# Designing a minibinder for an Isoptericola Hpt domain

The starting design is a helical minibinder of 85 residues, modelled against an Hpt domain-containing protein from Isoptericola. Every structure and binding effect described here comes from computation, not from experiment.

Target sequence: MTGLDPLAAVARAWQDLIDGLEGDAPAVDRFATIWLELLPRRLTSCRRALARGDGELARVRLLSLHSSAVMLGLEDLARSTARCQAALDEDDPGLETARALARDVMVDAQEAAALVSAALGQGRWSKR

Starting binder sequence: MSKQLEYELKALLYGLGMKKDASKFSEEQKEDFVNSAKELVKNKDADSINDIAFALNYLAGKFKKAGDEKLSKLLKKLAEELEKD

Backbone model:
């Protein structure tokens, strides 16, 4: 397990998506492209929800980020969003903890965007 | 129950659809899944439309491959309905 390549994890996850879509690699490509386009807005919406104390909206936005991260094989982002979700489930000071953990989500999202961009740039992910 | 229900149904749809072998769904589980998918389409959130539609199409393909063409067509119809504005 040592030396695991994050881009390899993405490639494995995308191949599973392609298999589920009966070999429709372009559909996965489009999903990932749209995901990149939506990412800044999803992050801003999540931050604003947390700042306003809107825990319900924050949970929805974190779920969206977490689930798409899992689908795309973005393991660090999936982990940081899960930690942020778990913090929101705590009483006081769960919201303040979630606000602090959102910085980790932001860092991981930037790395996730780079991984997705790299995978899209290769254009050959479907062959494995 | 409104936003919490949506949260749980979205998690269920994503988790069950992405992880479970389609051939191992019981008829009761398929019915529960369809009801959850219908609730998600009915109570759609503009931010989640693309993700839910993608997941429904992915699941439609898996059920078609597993021989459940009726469920596959229903899931594709739900995805189309979700993307309609």
């Amino acid at each position: 397990m040592t030396g695991l390549d994050p881009l390899a994890a993405v490639a494995r996850a995308w191949q599973d998506l392609i298999d589920g879509l009966e070999g429709d690699a372009p559909a996965v490509d489009r999903f990932a492209t749209i995901w990149l386009e939506l990412l800044p807005r999803r992050l801003t919406s999540c931050r604003r929800a947390l700042a306003r104390g809107d825990g319900e909206l924050a949970r929805v936005r974190l779920l969206s980020l977490h689930s798409s991260a899992v689908m795309l094989g973005l393991e660090d982002l999936a982990r940081s969003t899960a930690r942020c979700q778990a913090a929101l489930d705590e009483d006081d000071p769960g919201l303040e903890t979630a606000r602090a953990l959102a910085r980790d989500v932001m860092v991981d999202a930037q790395e996730a965007a780079a991984l997705v961009s790299a995978a899209l740039g290769q254009g050959r992910w479907s062959k494995r | 129950m409104s936003k919490q229900l949506e949260y749980e149904l979205k998690a269920l749809l994503y988790g069950l659809g992405m992880k479970k072998d389609a051939s191992k769904f019981s008829e009761e589980q398929k019915e529960d899944f369809v009801n959850s998918a219908k609730e998600l389409v009915k109570n759609k959130d503009a931010d989640s439309i693309n993700d839910i539609a993608f997941a429904l199409n992915y699941l439609a393909g898996k059920f078609k491959k597993a021989g459940d063409e009726k469920l596959s067509k229903l899931l594709k119809k739900l995805a189309e309905e979700l993307e309609k504005d």

The binder rests mainly on its helix 3. There, F54 sits among the target's nonpolar L17, L21, V28, F31 and M71, Y58 hydrogen-bonds to target D16, and N50 lies against target I34. The binder's acidic D45, D47 and D51 pair with target R42 or R61, while K10 in helix 1 touches target L63.

All substitutions are in the binder. Each trial is compared with the reference, the best design so far.

## 1. What do K3R, D51E and K64A do together?

Prediction: They destabilize the complex, so the starting design remains the reference. E51 keeps the salt bridge to target R42 and reaches target S68 and M71, but binder Y58 loses its hydrogen bond to target D16. The longer acid may shift helix 3, although its effect cannot be separated from the others. Position 3 stays off the interface, and position 64 only grazes target E22 either way.

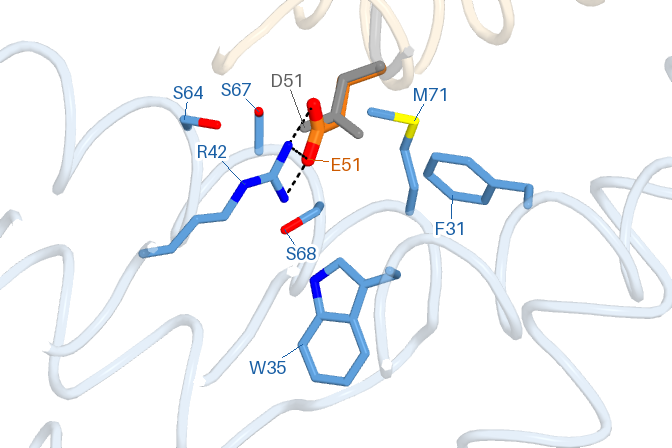
D51E near target F31, R42, S68 and M71, with the old side chain gray, the new one orange and target residues blue. Here and below, any dashes link polar atoms that lie close in one sampled model; the text follows the consensus of the predictions, so the two can differ.

## 2. How does the binder fare with Q4L, Y7F, A55Y and K62N?

Prediction: The complex is stabilized, and this becomes the reference. A55 in helix 3 had no steady contact, whereas Y55 lies against target S67 and M71 and hydrogen-bonds to S67 and the S68 backbone. A ring with a polar tip suits this mixed surface, making Y55 a plausible but unproven contributor. The other substituted positions contribute little or no contact. Binder K19 and K76 also gain salt bridges to target D16 and E22, respectively.

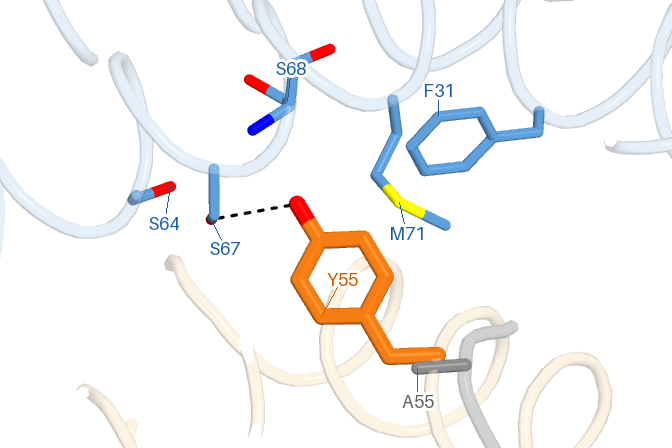
A55Y beside target F31, S67, S68 and M71.

## 3. What follows from L5E alone?

Prediction: L5E stabilizes the complex and is carried forward. The leucine in helix 1 had no lasting partner. Glutamate forms a salt bridge with target R59 and rests against target V60 and L63, so its charge probably helps helix 1 settle beside this arginine-bearing stretch.

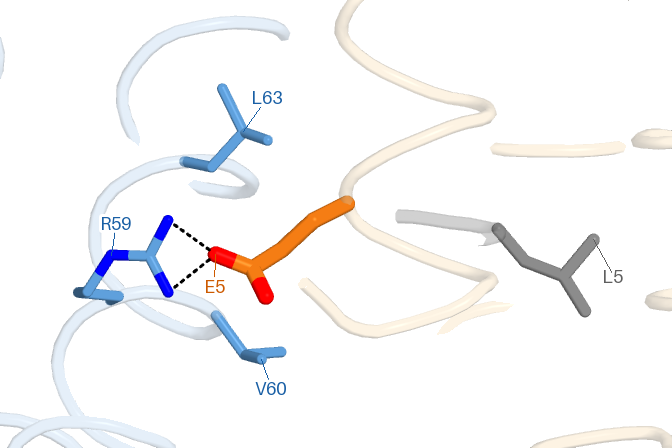
L5E near target R59, V60 and L63, with the old binder laid onto the new pose.

## 4. What happens with E8A, L9V and N50F?

Prediction: This set destabilizes the complex and is dropped. In helix 1, both shortened side chains let go of target L63, and A8 cannot make the hydrogen bond E8 had with target S64. F50 adds target F31 to the existing I34 contact, which may be too little to offset those losses.

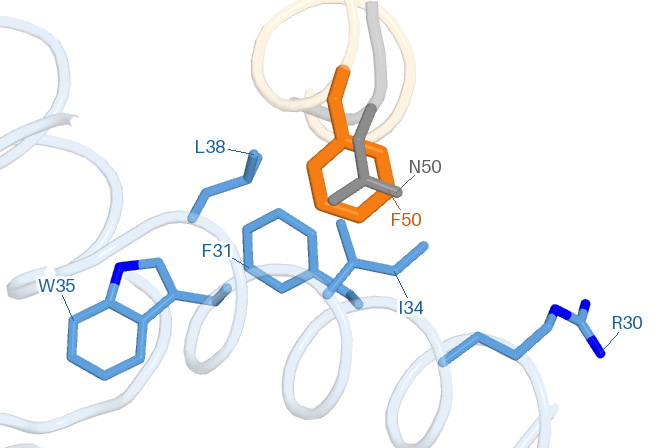
N50F beside target F31, I34, W35 and L38.

## 5. Does L13N make a difference?

Prediction: It stabilizes the complex, giving a new reference. Neither side chain at this helix 1 position steadily touches the target here. Binder D51 picks up contact with target F31, but the contacts offer no clear explanation.

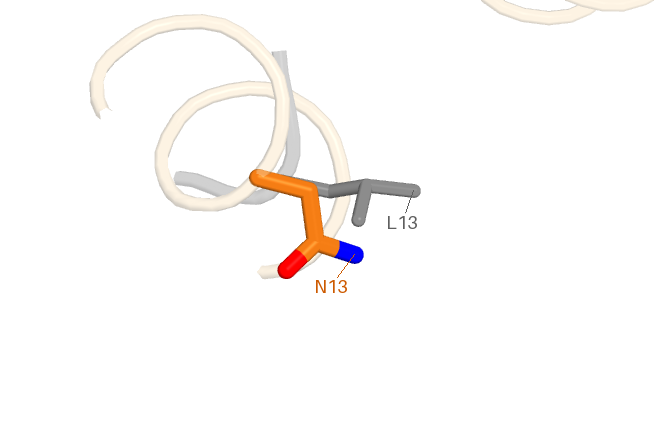
L13N, with no target residue close enough to be drawn.

## 6. What is the effect of L9A, A37V and N50I?

Prediction: Together they stabilize the complex and enter the reference. I50 keeps the contact with target I34, now pairing two nonpolar side chains, while V37 in helix 2 makes none. A9 only brushes target L63, where L9 had packed. Helix 1 seems to resettle: binder E5 and E8 lose packing, while binder M1 gains contact with target E56 and V60. No single substitution can be credited.

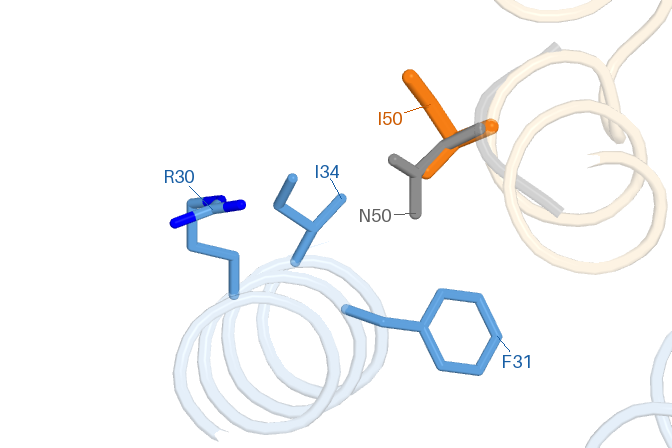
N50I near target R30, F31 and I34.

## 7. How does the complex respond to K64G?

Prediction: It is strongly destabilized, and K64 stays. In the current reference, this lysine forms a salt bridge with target E22, which glycine cannot make. Glycine also favors helices poorly and may loosen helix 3. At the other end of the interface, binder M1 loses its contacts as neighboring helix 1 residues gain some.

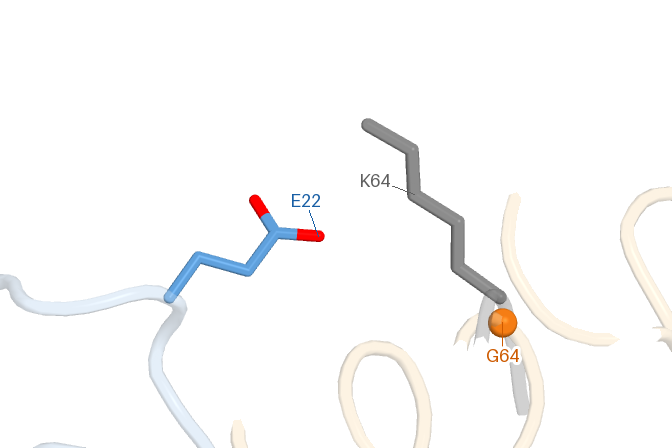
K64G beside target E22.

## 8. What comes of A22P?

Prediction: The stability of the complex is essentially unchanged, and the reference stands. Neither residue in this binder loop holds onto the target, and the loop apparently accommodates proline. Binder Y58 loses contact with target M71 at no evident cost.

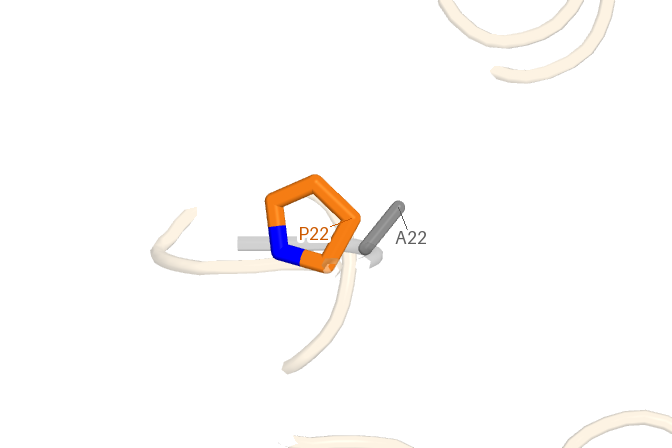
A22P, with no target residue near enough to be shown.

## 9. What does L12S do?

Prediction: L12S greatly destabilizes the complex and is discarded. Leucine lies against target L63 and S64, whereas the small, polar serine merely skims target S67. Binder M1 and E8 also lose contacts, suggesting that the leucine's nonpolar bulk holds helix 1 in place.

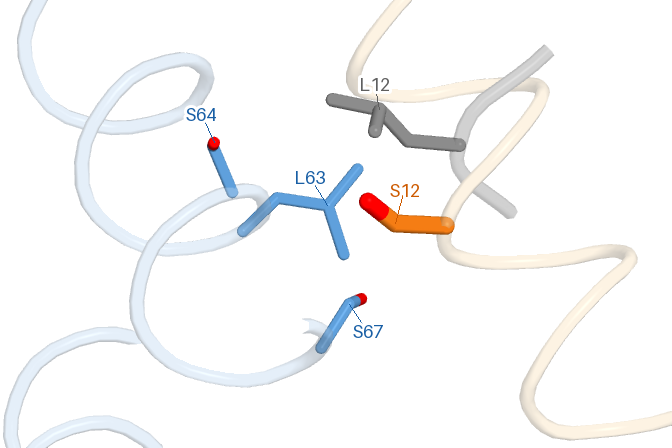
L12S near target L63, S64 and S67.

## 10. How do F7Y, G15I and S36A play out?

Prediction: The combination stabilizes the complex and becomes the reference, with position 7 back to its original tyrosine. None of these residues steadily contacts the target. Elsewhere, binder K19 gains packing against target V70, and binder Y55 meets target F31 while losing its hydrogen bond to S67. Replacing glycine in helix 1 and serine in helix 2 may firm up the fold, an indirect effect that the contacts cannot establish.

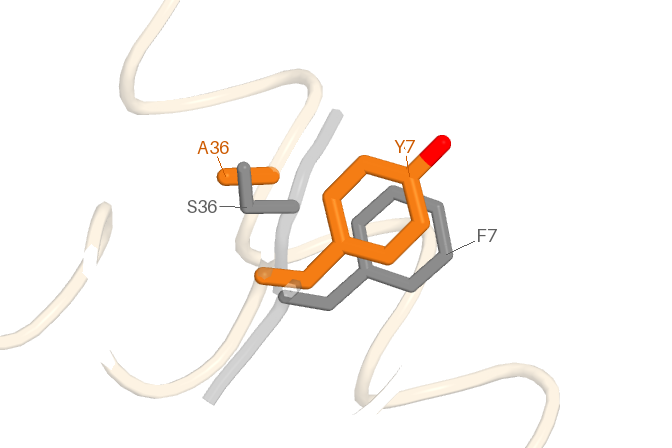
F7Y and S36A, with no target residue close enough to be drawn.

## 11. Does D47E change anything?

Prediction: It leaves the complex about as stable as before and is not kept. This loop residue retains its backbone hydrogen bond to target R42, while its salt bridge moves from target R42 to R61. Either acid seems able to find a partner between these arginines.

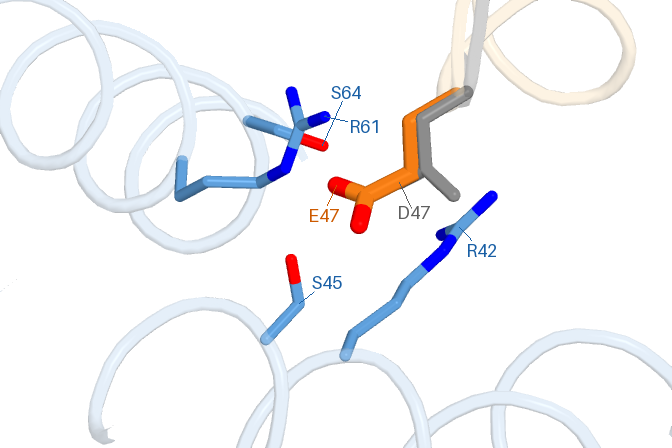
D47E near target R42, R61 and S64.

## 12. What results from L12M, N13W, F54D and K65F?

Prediction: The complex is severely destabilized, and the set is rejected. The variant has no reliable modelled pose, so its contacts are unknown. In the reference, F54 sits among target L17, L21, V28 and F31, where a charged aspartate would probably be costly. The other substitutions could matter too: L12 and N13 touch target L63, and K65 hydrogen-bonds to the target's D19 backbone.

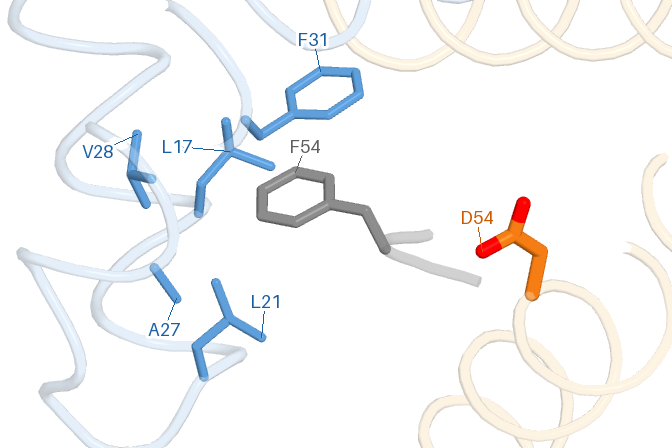
F54D among target L17, L21, V28 and F31, with the variant laid onto the earlier design's pose.

## 13. What about E5V, D47Y, F54E and K65N?

Prediction: These sharply destabilize the complex, leaving the reference in place. Again, no dependable pose emerges. An acid replaces the ring that occupied the target's nonpolar patch, and Y47 cannot form D47's salt bridge with target R42. Both this trial and the previous one also replace K65, so the charge at position 54 is a likely cause without being an isolated one.

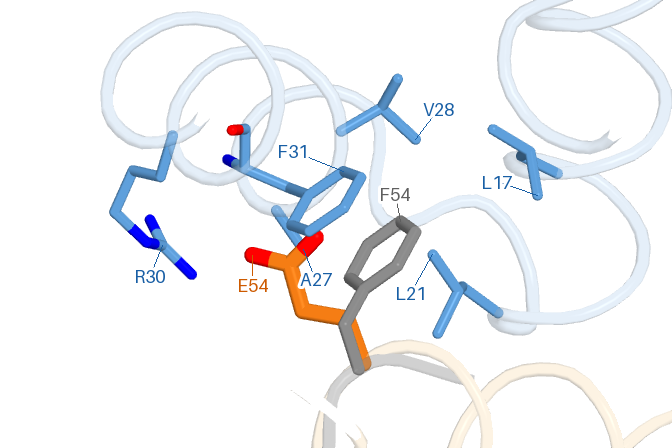
F54E among target L17, L21, V28 and F31, with the variant placed on the earlier design's pose.

## 14. Where do E5G, D47N and F54Y lead?

Prediction: They neither stabilize nor destabilize the complex appreciably, and are not adopted. Y54 keeps target F31 and meets A27, but leaves L17, L21 and V28. N47 gives up the salt bridge, retains the backbone hydrogen bond to target R42 and adds a hydrogen bond to target S64. E5 was by now only grazing the target, so glycine removes little contact. An aromatic ring at 54 and a neutral polar residue at 47 appear acceptable in this combination.

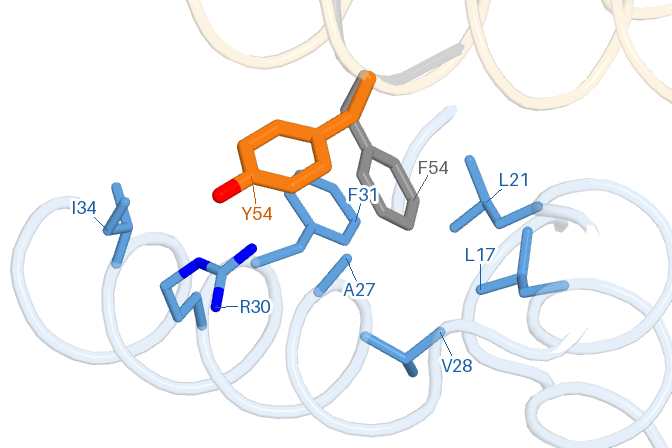
F54Y near target L17, L21, A27, V28 and F31.

## 15. How do N13K, N62K and A66E affect the complex?

Prediction: Its stability hardly moves, so the reference is retained. K13 rests against target L63 as N13 now does. Position 62 still only brushes target G20, and position 66 stays clear. These peripheral sites seem to tolerate charge.

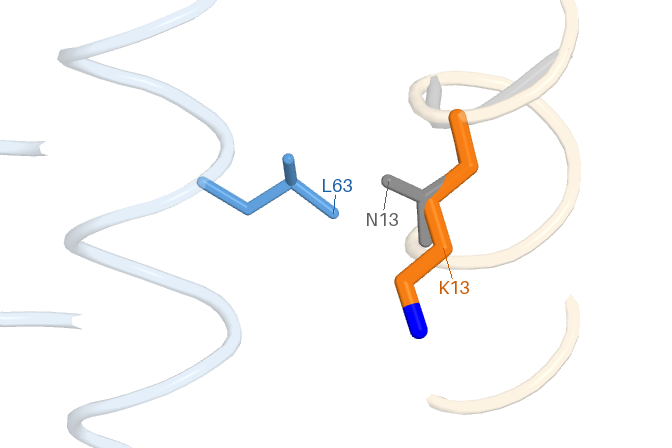
N13K beside target L63.

## 16. What happens on introducing E5D, E8K and K19L?

Prediction: The substitutions destabilize the complex and are not carried forward. L19 keeps target M71 but loses the lysine's salt bridge to target D16 and its contact with V70. K8 no longer packs against target V60. D5 gains a salt bridge to target R61, while binder D47 loses its own to R42 and binder S48 loses a hydrogen bond to target S64. The lost polar contacts may outweigh the gain.

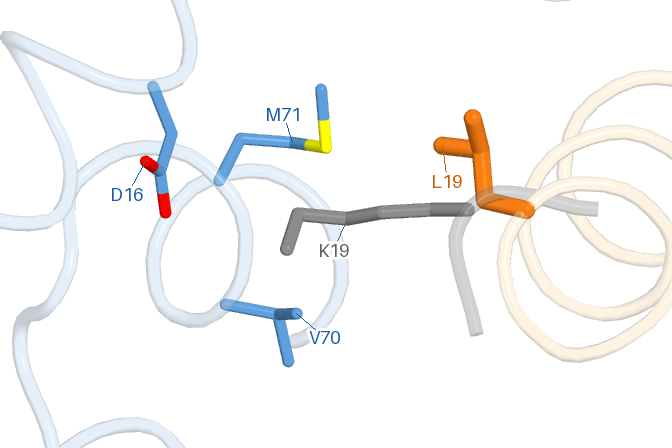
K19L near target D16, V70 and M71.

## Which design comes out best?

The design from trial 10 is the best overall, with a confidently modelled interface, and is predicted to form a far more stable complex than the start. It carries Q4L, L5E, L9A, L13N, G15I, S36A, A37V, N50I, A55Y and K62N.

Final binder sequence: MSKLEEYEAKALNYILGMKKDASKFSEEQKEDFVNAVKELVKNKDADSIIDIAFYLNYLAGNFKKAGDEKLSKLLKKLAEELEKD

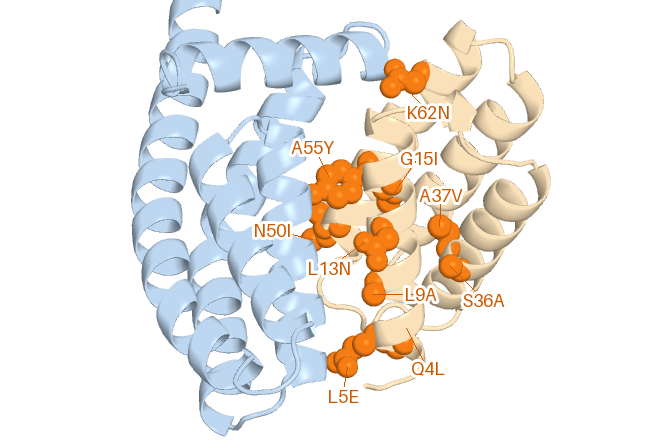
The final complex, with the target pale blue, the binder pale orange and side chains that differ from the start as orange spheres.

## What does this target want from a binder?

The predictions favor a nonpolar and aromatic center on binder helix 3. Position 54 suits a ring facing target L17, L21, V28 and F31, supported by I50 against target I34. Tyrosines at 55 and 58 combine packing with hydrogen bonds to the target's S68 backbone and D16. On binder helix 1, a bulky nonpolar residue at 12 covers target L63 and S64, with L16 against target S67 and V70.

Around that center, the predictions favor complementary charges: binder D51 and an acidic or polar residue at 47 near target R42 and R61, binder K19 opposite target D16, and binder K64 and K76 opposite target E22. Glutamate at 5 helps when introduced, though it later appears replaceable.

The clearest changes to avoid are serine at 12 and glycine at 64, each predicted to be very costly alone. Acids at 54, shortening positions 8 and 9 together, and removing the charge at 19 also look unfavorable, although these are seen only alongside other substitutions.